Interviewer: Our starting design is a 91-residue minibinder against an acyl carrier protein from Psychromonadaceae.

Target: MDSLELKTLILEELNNIAPEIEPHEVPDDQDMRDALELDSMDFLNLVTAVSKRTQAAIPEADYPKVLTVNGMVEYLLNVLN

Starting design: RRRRIFSEEKLRKLLRIIAKLAMTSADLFEFMAGDLIEQIERNPGKAEFVIEILRKFIEEIKQEKDEERRERALKLARELYRRLREIKRRQ

Modelled complex:
């Protein structure tokens, strides 16, 4: 999967978690928890869903690396490639 | 969304992640511990359930071989334990 496909996947899961979030309005380099007002379960659901769809493990120790959309894309590219 | 009350299953899952973050990320620990505290403040009857689970995770943290990681995680976990007991005490 390339970065555009991964970003699309992440935005789809964000919309599933919070349907009021417009995908085109999601900032790429801001902490998603702050920018989108996600609580802990929203963040956990996102990471879990993305990990499952990509079949890429995201251990809790690596959560600091996936707080932004771009950070998550870069993390996943590194794990999958 | 802030009105959402977590089930016991979700509280256990959240607490397990909090315990692991205690050893790896103080920032994320505080974020998730804060949400846990808010959940228990809204539903103090669940305080004992969460306290017993946290007690078990503290015992697991004591088994961590890396001294610096262990001591940092214990400090964070014990502070969360204290805050939860305070909520229970006011119940």
């Amino acid at each position: 999967m390339d970065s555009l496909e991964l970003k699309t996947l992440i935005l789809e899961e964000l919309n599933n978690i919070a349907p009021e979030i417009e995908p085109h309005e999601v900032p790429d380099d801001q902490d998603m928890r702050d920018a989108l007002e996600l609580d802990s379960m929203d963040f956990l659901n996102l990471v879990t869903a993305v990990s499952k769809r990509t079949q890429a493990a995201i251990p809790e120790a690596d959560y600091p690396k996936v707080l932004t959309v771009n950070g998550m894309v870069e993390y996943l590219l590194n794990v999958l490639n | 969304r802030r009105r959402r009350i977590f089930s016991e299953e979700k509280l256990r899952k959240l607490l397990r992640i909090i315990a692991k973050l205690a050893m790896t990320s103080a920032d994320l620990f505080e974020f998730m511990a804060g949400d846990l505290i808010e959940q228990i403040e809204r539903n103090p009857g669940k305080a004992e359930f969460v306290i017993e689970i946290l007690r078990k995770f503290i015992e697991e943290i004591k088994q961590e071989k890396d001294e610096e990681r262990r001591e940092r995680a214990l400090k964070l976990a014990r502070e969360l334990y204290r805050r939860l007991r305070e909520i229970k005490r006011r119940q």

How does it sit?

Designer: All structures and binding effects here are computed predictions, not laboratory measurements. The binder's opening loop pairs Arg1 and Arg4 with target carboxylates and rests Phe6 on target Met41. Its first helix runs along target Met41, Leu44, Glu60 and Ala61. Its second covers target Ser40 and reaches Arg33, Tyr63 and Pro64.

Interviewer: What's the verdict on the first replacement, binder Lys20 to Asn?

Designer: Unfavourable, with weaker predicted binding. This first-helix lysine forms a salt bridge with target Glu60. Asparagine keeps contact and makes a hydrogen bond, but a neutral amide probably cannot make up for the lost charge pairing.

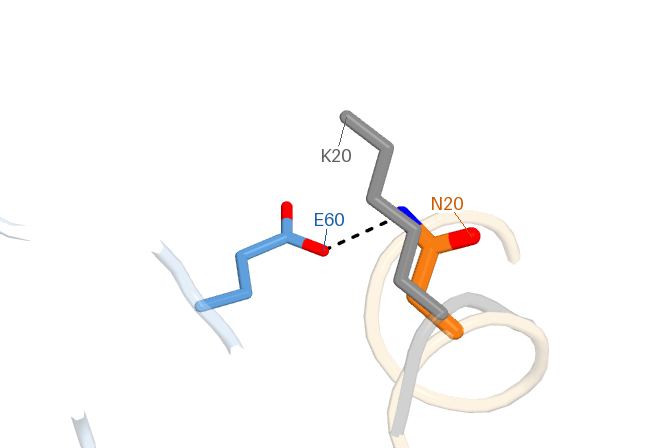
Lys20 to Asn beside target Glu60, with the old side chain gray, the new one orange and target residues blue. Each close-up shows one of several predicted models, with close polar atoms joined by dashes; the discussion ignores those that don't recur across predictions.

Interviewer: Relative to the parent sequence, our best design so far, is Ile17 to Ser tighter or looser?

Designer: Neither; predicted affinity is about the same, so the parent stays. In the first helix, isoleucine lies against target Leu44 and Glu60. Serine keeps only Leu44, while binder Leu21 settles against Glu60, perhaps compensating.

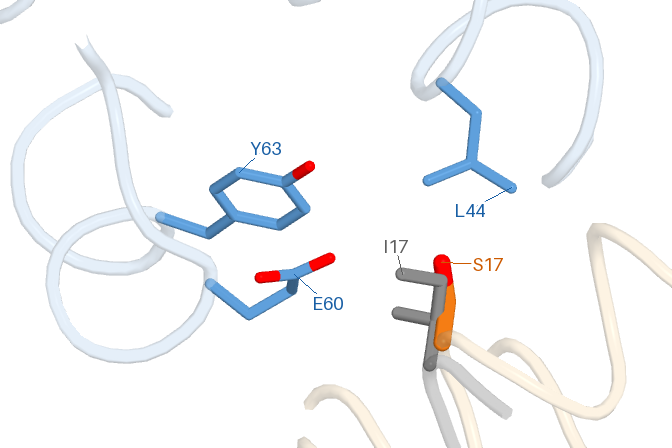
Ile17 to Ser, with target Leu44, Glu60 and Tyr63.

Interviewer: How does Arg1 to Phe alter the interaction?

Designer: The modelled interaction is diminished. Arginine forms salt bridges with target Glu20 and Asp42, whereas phenylalanine, with no charge to offer this acidic patch, finds no lasting contact.

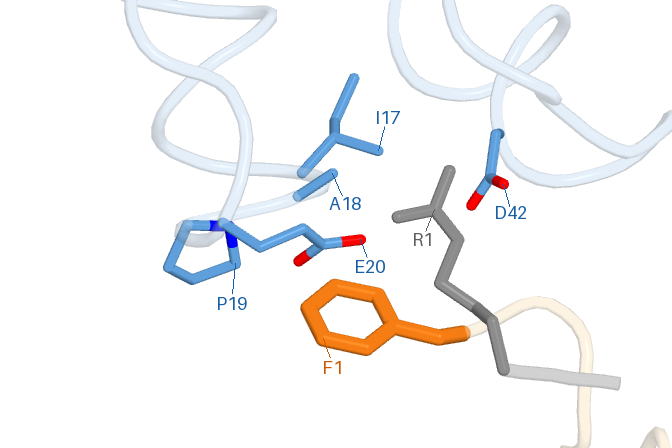
Arg1 to Phe near target Glu20 and Asp42, with the old binder laid onto the new pose.

Interviewer: And the verdict on Arg1 to Tyr?

Designer: Unfavourable: predicted binding weakens. Tyrosine only grazes target Glu20, and both salt bridges are gone. Adding a hydroxyl to the ring apparently is no substitute for positive charge.

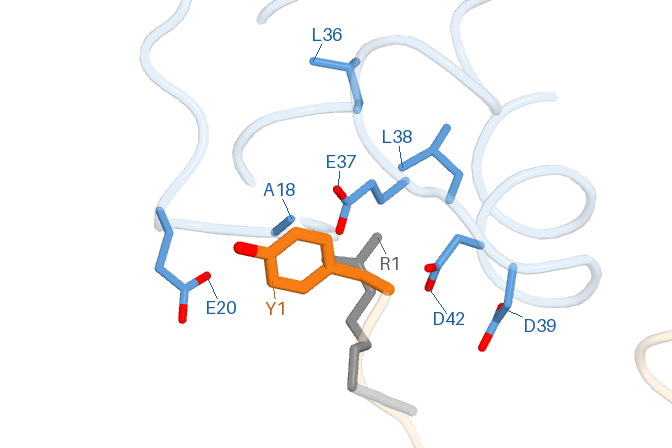
Arg1 to Tyr near target Glu20, Asp39 and Asp42, with the old binder laid onto the new pose.

Interviewer: Tighter or looser with Arg1 to Gln and Leu21 to Tyr together?

Designer: Far looser, by prediction. The parent has Arg1's salt bridges and a glancing contact between first-helix Leu21 and target Glu60. The variant cannot be placed reliably, so I can't divide the loss between the replacements.

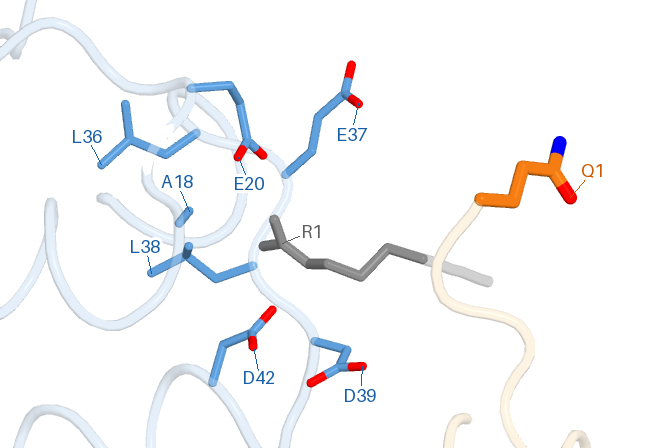
Arg1 to Gln near target Glu20 and Asp42, with the variant laid onto the earlier design's pose.

Interviewer: What does Asp35 to Leu do to the interaction?

Designer: It is predicted to diminish it greatly. This second-helix aspartate hydrogen-bonds to both the backbone and side chain of target Ser40. Leucine can make neither bond, which may explain why no dependable binding arrangement emerges.

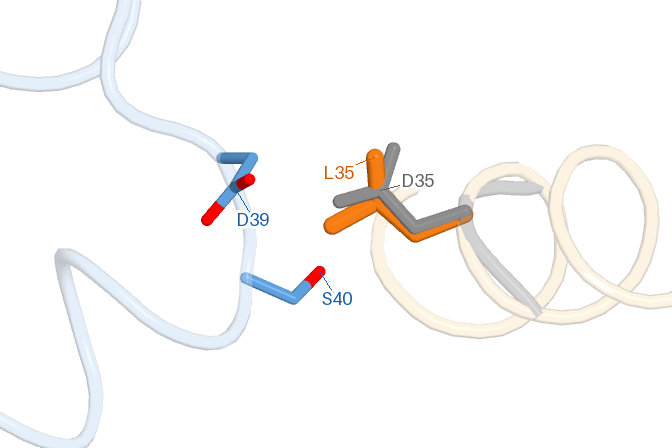
Asp35 to Leu near target Asp39 and Ser40, with the variant laid onto the earlier design's pose.

Interviewer: What's the verdict on Lys20 to Ile plus Met32 to Arg?

Designer: Very unfavourable, with far weaker predicted binding and an uncertain pose. One replacement removes the charge that pairs with target Glu60. The other puts a charge where second-helix methionine nestles against target Ser40 and Leu44. Either could hurt.

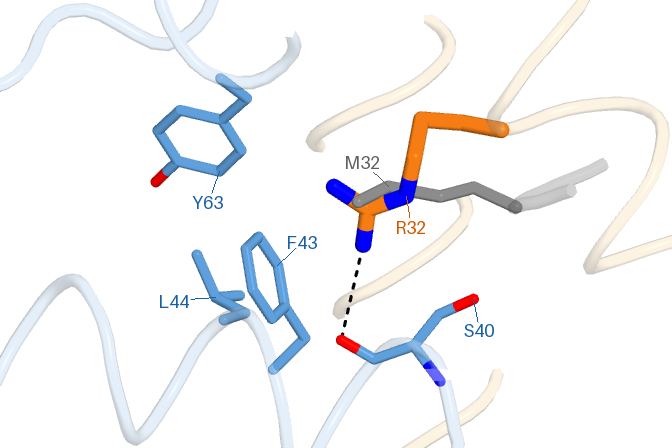
Met32 to Arg, with target Ser40, Phe43, Leu44 and Tyr63.

Interviewer: Is Ser25 to Met tighter or looser than the parent sequence?

Designer: Much looser in the prediction, with no trustworthy placement. Ser25 sits in the loop between the two helices and only brushes target Pro64, so its contacts don't explain the loss. Perhaps the turn needs a small residue.

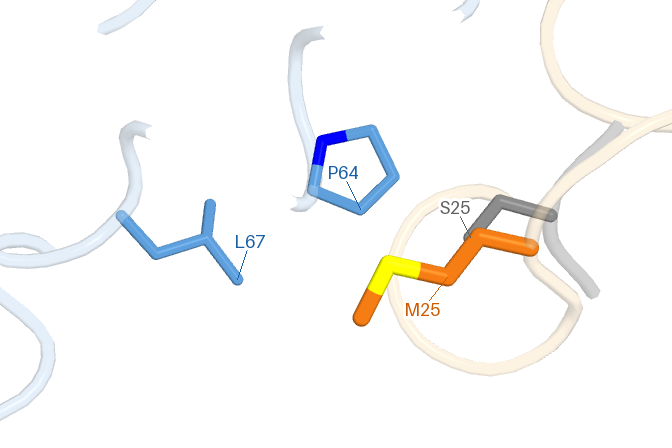
Ser25 to Met, with target Pro64 and Leu67.

Interviewer: How does Asp27 to Glu change the interaction?

Designer: The computed interaction is enhanced, and this variant becomes the parent sequence. Both residues form a salt bridge from the second helix to target Arg33. Glutamate's extra methylene may let the charges meet more comfortably.

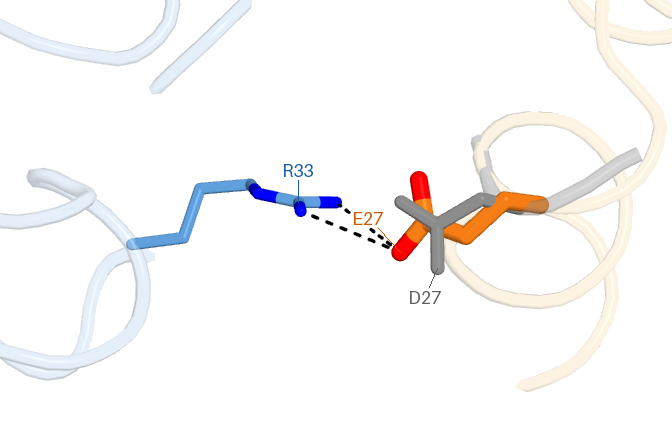
Asp27 to Glu, with target Arg33.

Interviewer: Your verdict on Phe6 to Arg with Phe31 to Tyr?

Designer: Strongly unfavourable for predicted binding. In the parent, Phe6 leans on target Met41, and second-helix Phe31 on target Arg33, Asp39 and Ser40. Both positions become more polar, but the variant's pose is unresolved and this round isolates neither replacement.

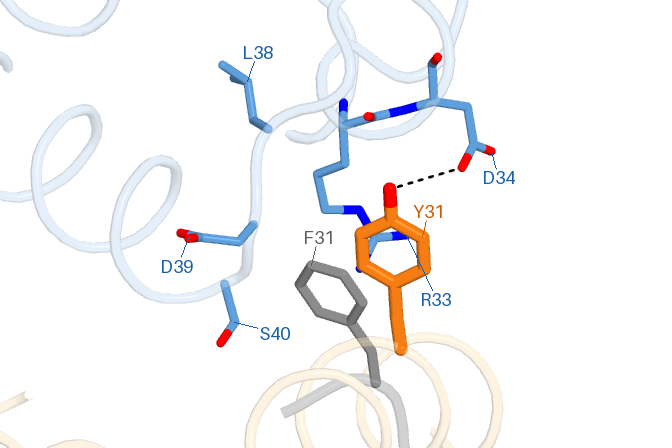
Phe31 to Tyr, with target Arg33, Asp39 and Ser40.

Interviewer: Do Lys10 to Glu and Leu28 to Met make a tighter or looser binder?

Designer: Tighter, as modelled, and both are carried forward. First-helix position 10 stays against target Met41 despite the charge reversal. In the second helix, Met28 keeps leucine's contacts with target Tyr63 and Pro64 and adds Phe43 and Leu67. Its flexible chain plausibly suits that hydrophobic patch, though the gain belongs to the pair.

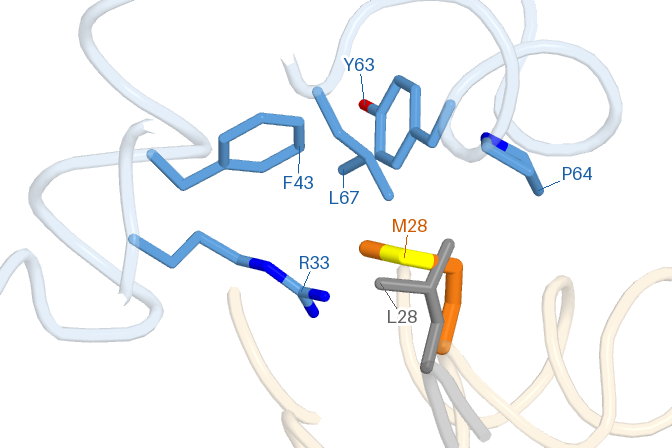
Leu28 to Met, with target Phe43, Tyr63, Pro64 and Leu67.

Interviewer: How does Leu21 to Arg affect the interaction?

Designer: The predicted interaction is sharply diminished. In this parent, Leu21 rests against target Glu60. Arginine might seem a natural partner for that acid, but the variant has no reliable pose, so contacts cannot tell us why it loses.

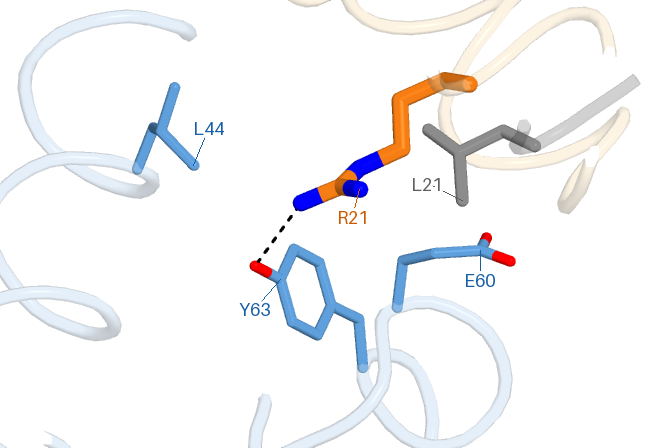
Leu21 to Arg, with target Leu44, Glu60 and Tyr63.

Interviewer: What's the verdict on Phe31 to Asn?

Designer: Unfavourable: binding is expected to weaken. The ring's packing across target Arg33, Asp39 and Ser40 gives way to a hydrogen bond with Arg33. Binder Glu27 also loses its salt bridge, and binder Met28 its contact with target Phe43, suggesting that the ring supports its neighbours.

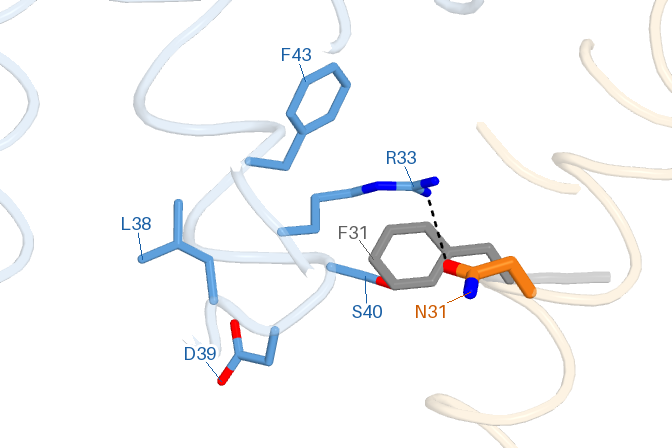
Phe31 to Asn, with target Arg33, Asp39, Ser40 and Phe43.

Interviewer: Tighter or looser with Met32 to Asn?

Designer: Far looser, the prediction says. Methionine in this parent fits against target Ser40, Phe43 and Tyr63. The shorter, polar asparagine offers only a hydrogen bond to Ser40, seemingly a poor trade for nonpolar packing.

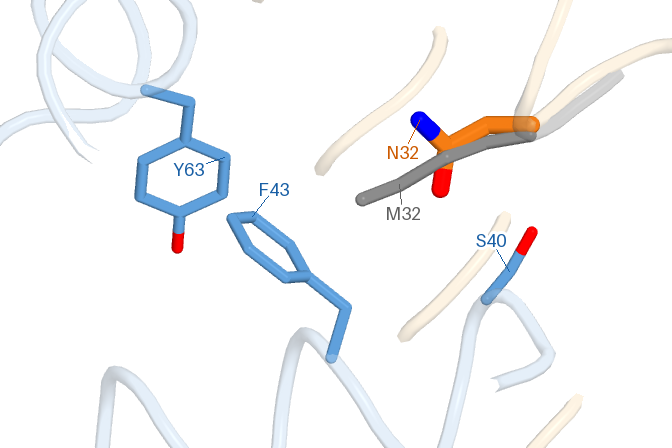
Met32 to Asn, with target Ser40, Phe43 and Tyr63.

Interviewer: How does Asp35 to Glu alter the interaction?

Designer: The modelled interaction is greatly diminished. Glutamate keeps the hydrogen bonds to target Ser40 and adds contact with Asp39, but binder Glu27 loses its bridge to target Arg33. The longer side chain may shift the helix, although the contacts hardly explain so large a loss.

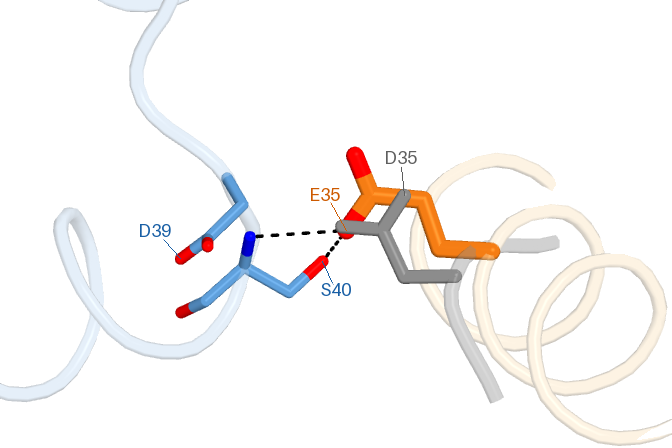
Asp35 to Glu, with target Asp39 and Ser40.

Interviewer: And the verdict on Phe31 to Trp?

Designer: Favourable: predicted binding improves, and Trp31 joins the parent sequence. It keeps phenylalanine's contacts with target Arg33, Asp39 and Ser40 and also reaches Phe43. The larger ring system probably covers this surface more fully.

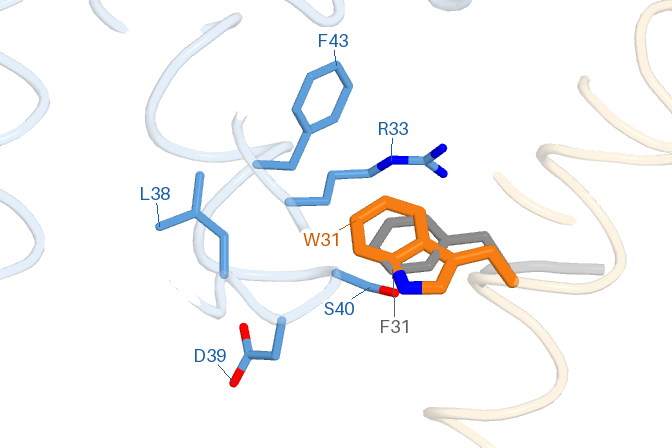
Phe31 to Trp, with target Arg33, Asp39, Ser40 and Phe43.

Interviewer: Against that parent, is Arg2 to Lys with Ile17 to Ser tighter or looser?

Designer: Neither; computed affinity roughly matches, so these replacements are not kept. In the opening loop, position 2 loses its faint contact with target Glu20. Ser17 retains contact with target Leu44 and Glu60 and hydrogen-bonds to the latter. Binder Lys13 also meets target Leu44 and hydrogen-bonds to Thr48, yet the additions bring no clear net benefit.

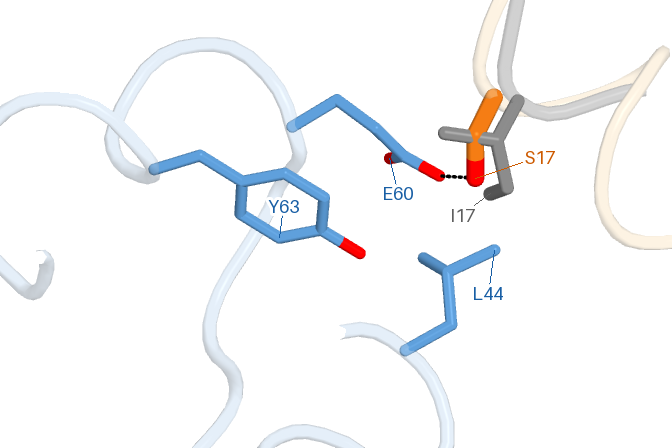
Ile17 to Ser, with target Leu44, Glu60 and Tyr63.

Interviewer: Which design is best overall?

Designer: The one carrying Lys10 to Glu, Asp27 to Glu, Leu28 to Met and Phe31 to Trp. It is predicted to bind far better than the start, with a confidently modelled interface.

Its sequence is: RRRRIFSEEELRKLLRIIAKLAMTSAEMFEWMAGDLIEQIERNPGKAEFVIEILRKFIEEIKQEKDEERRERALKLARELYRRLREIKRRQ

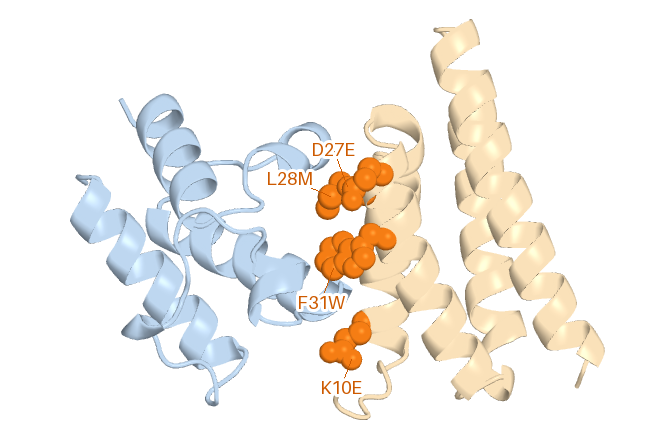
The whole final complex, with the target pale blue, the binder pale orange and side chains that differ from the start as orange spheres.

Interviewer: What does this target want from a binder?

Designer: The predictions favour a closely fitted second helix: Glu27 pairing with target Arg33, a large aromatic at 31 reaching target Phe43, Met32 against target Ser40 and Tyr63, and the short Asp35 hydrogen-bonding to Ser40. Binder Met28 suits the patch around target Pro64, though its benefit appears only alongside Glu10.

Elsewhere in the binder, they favour a positive charge at 20 for target Glu60 and keeping Leu21 and Ser25. Phe6 covers target Met41, while position 17 tolerates serine. Arg1 is preferred to aromatics in the starting design, although its salt bridges are not among the final contacts.

They argue against trading the packing at 31 or 32 for a small polar side chain, putting leucine or glutamate at 35, or assuming that arginine will help simply because a target acid is nearby.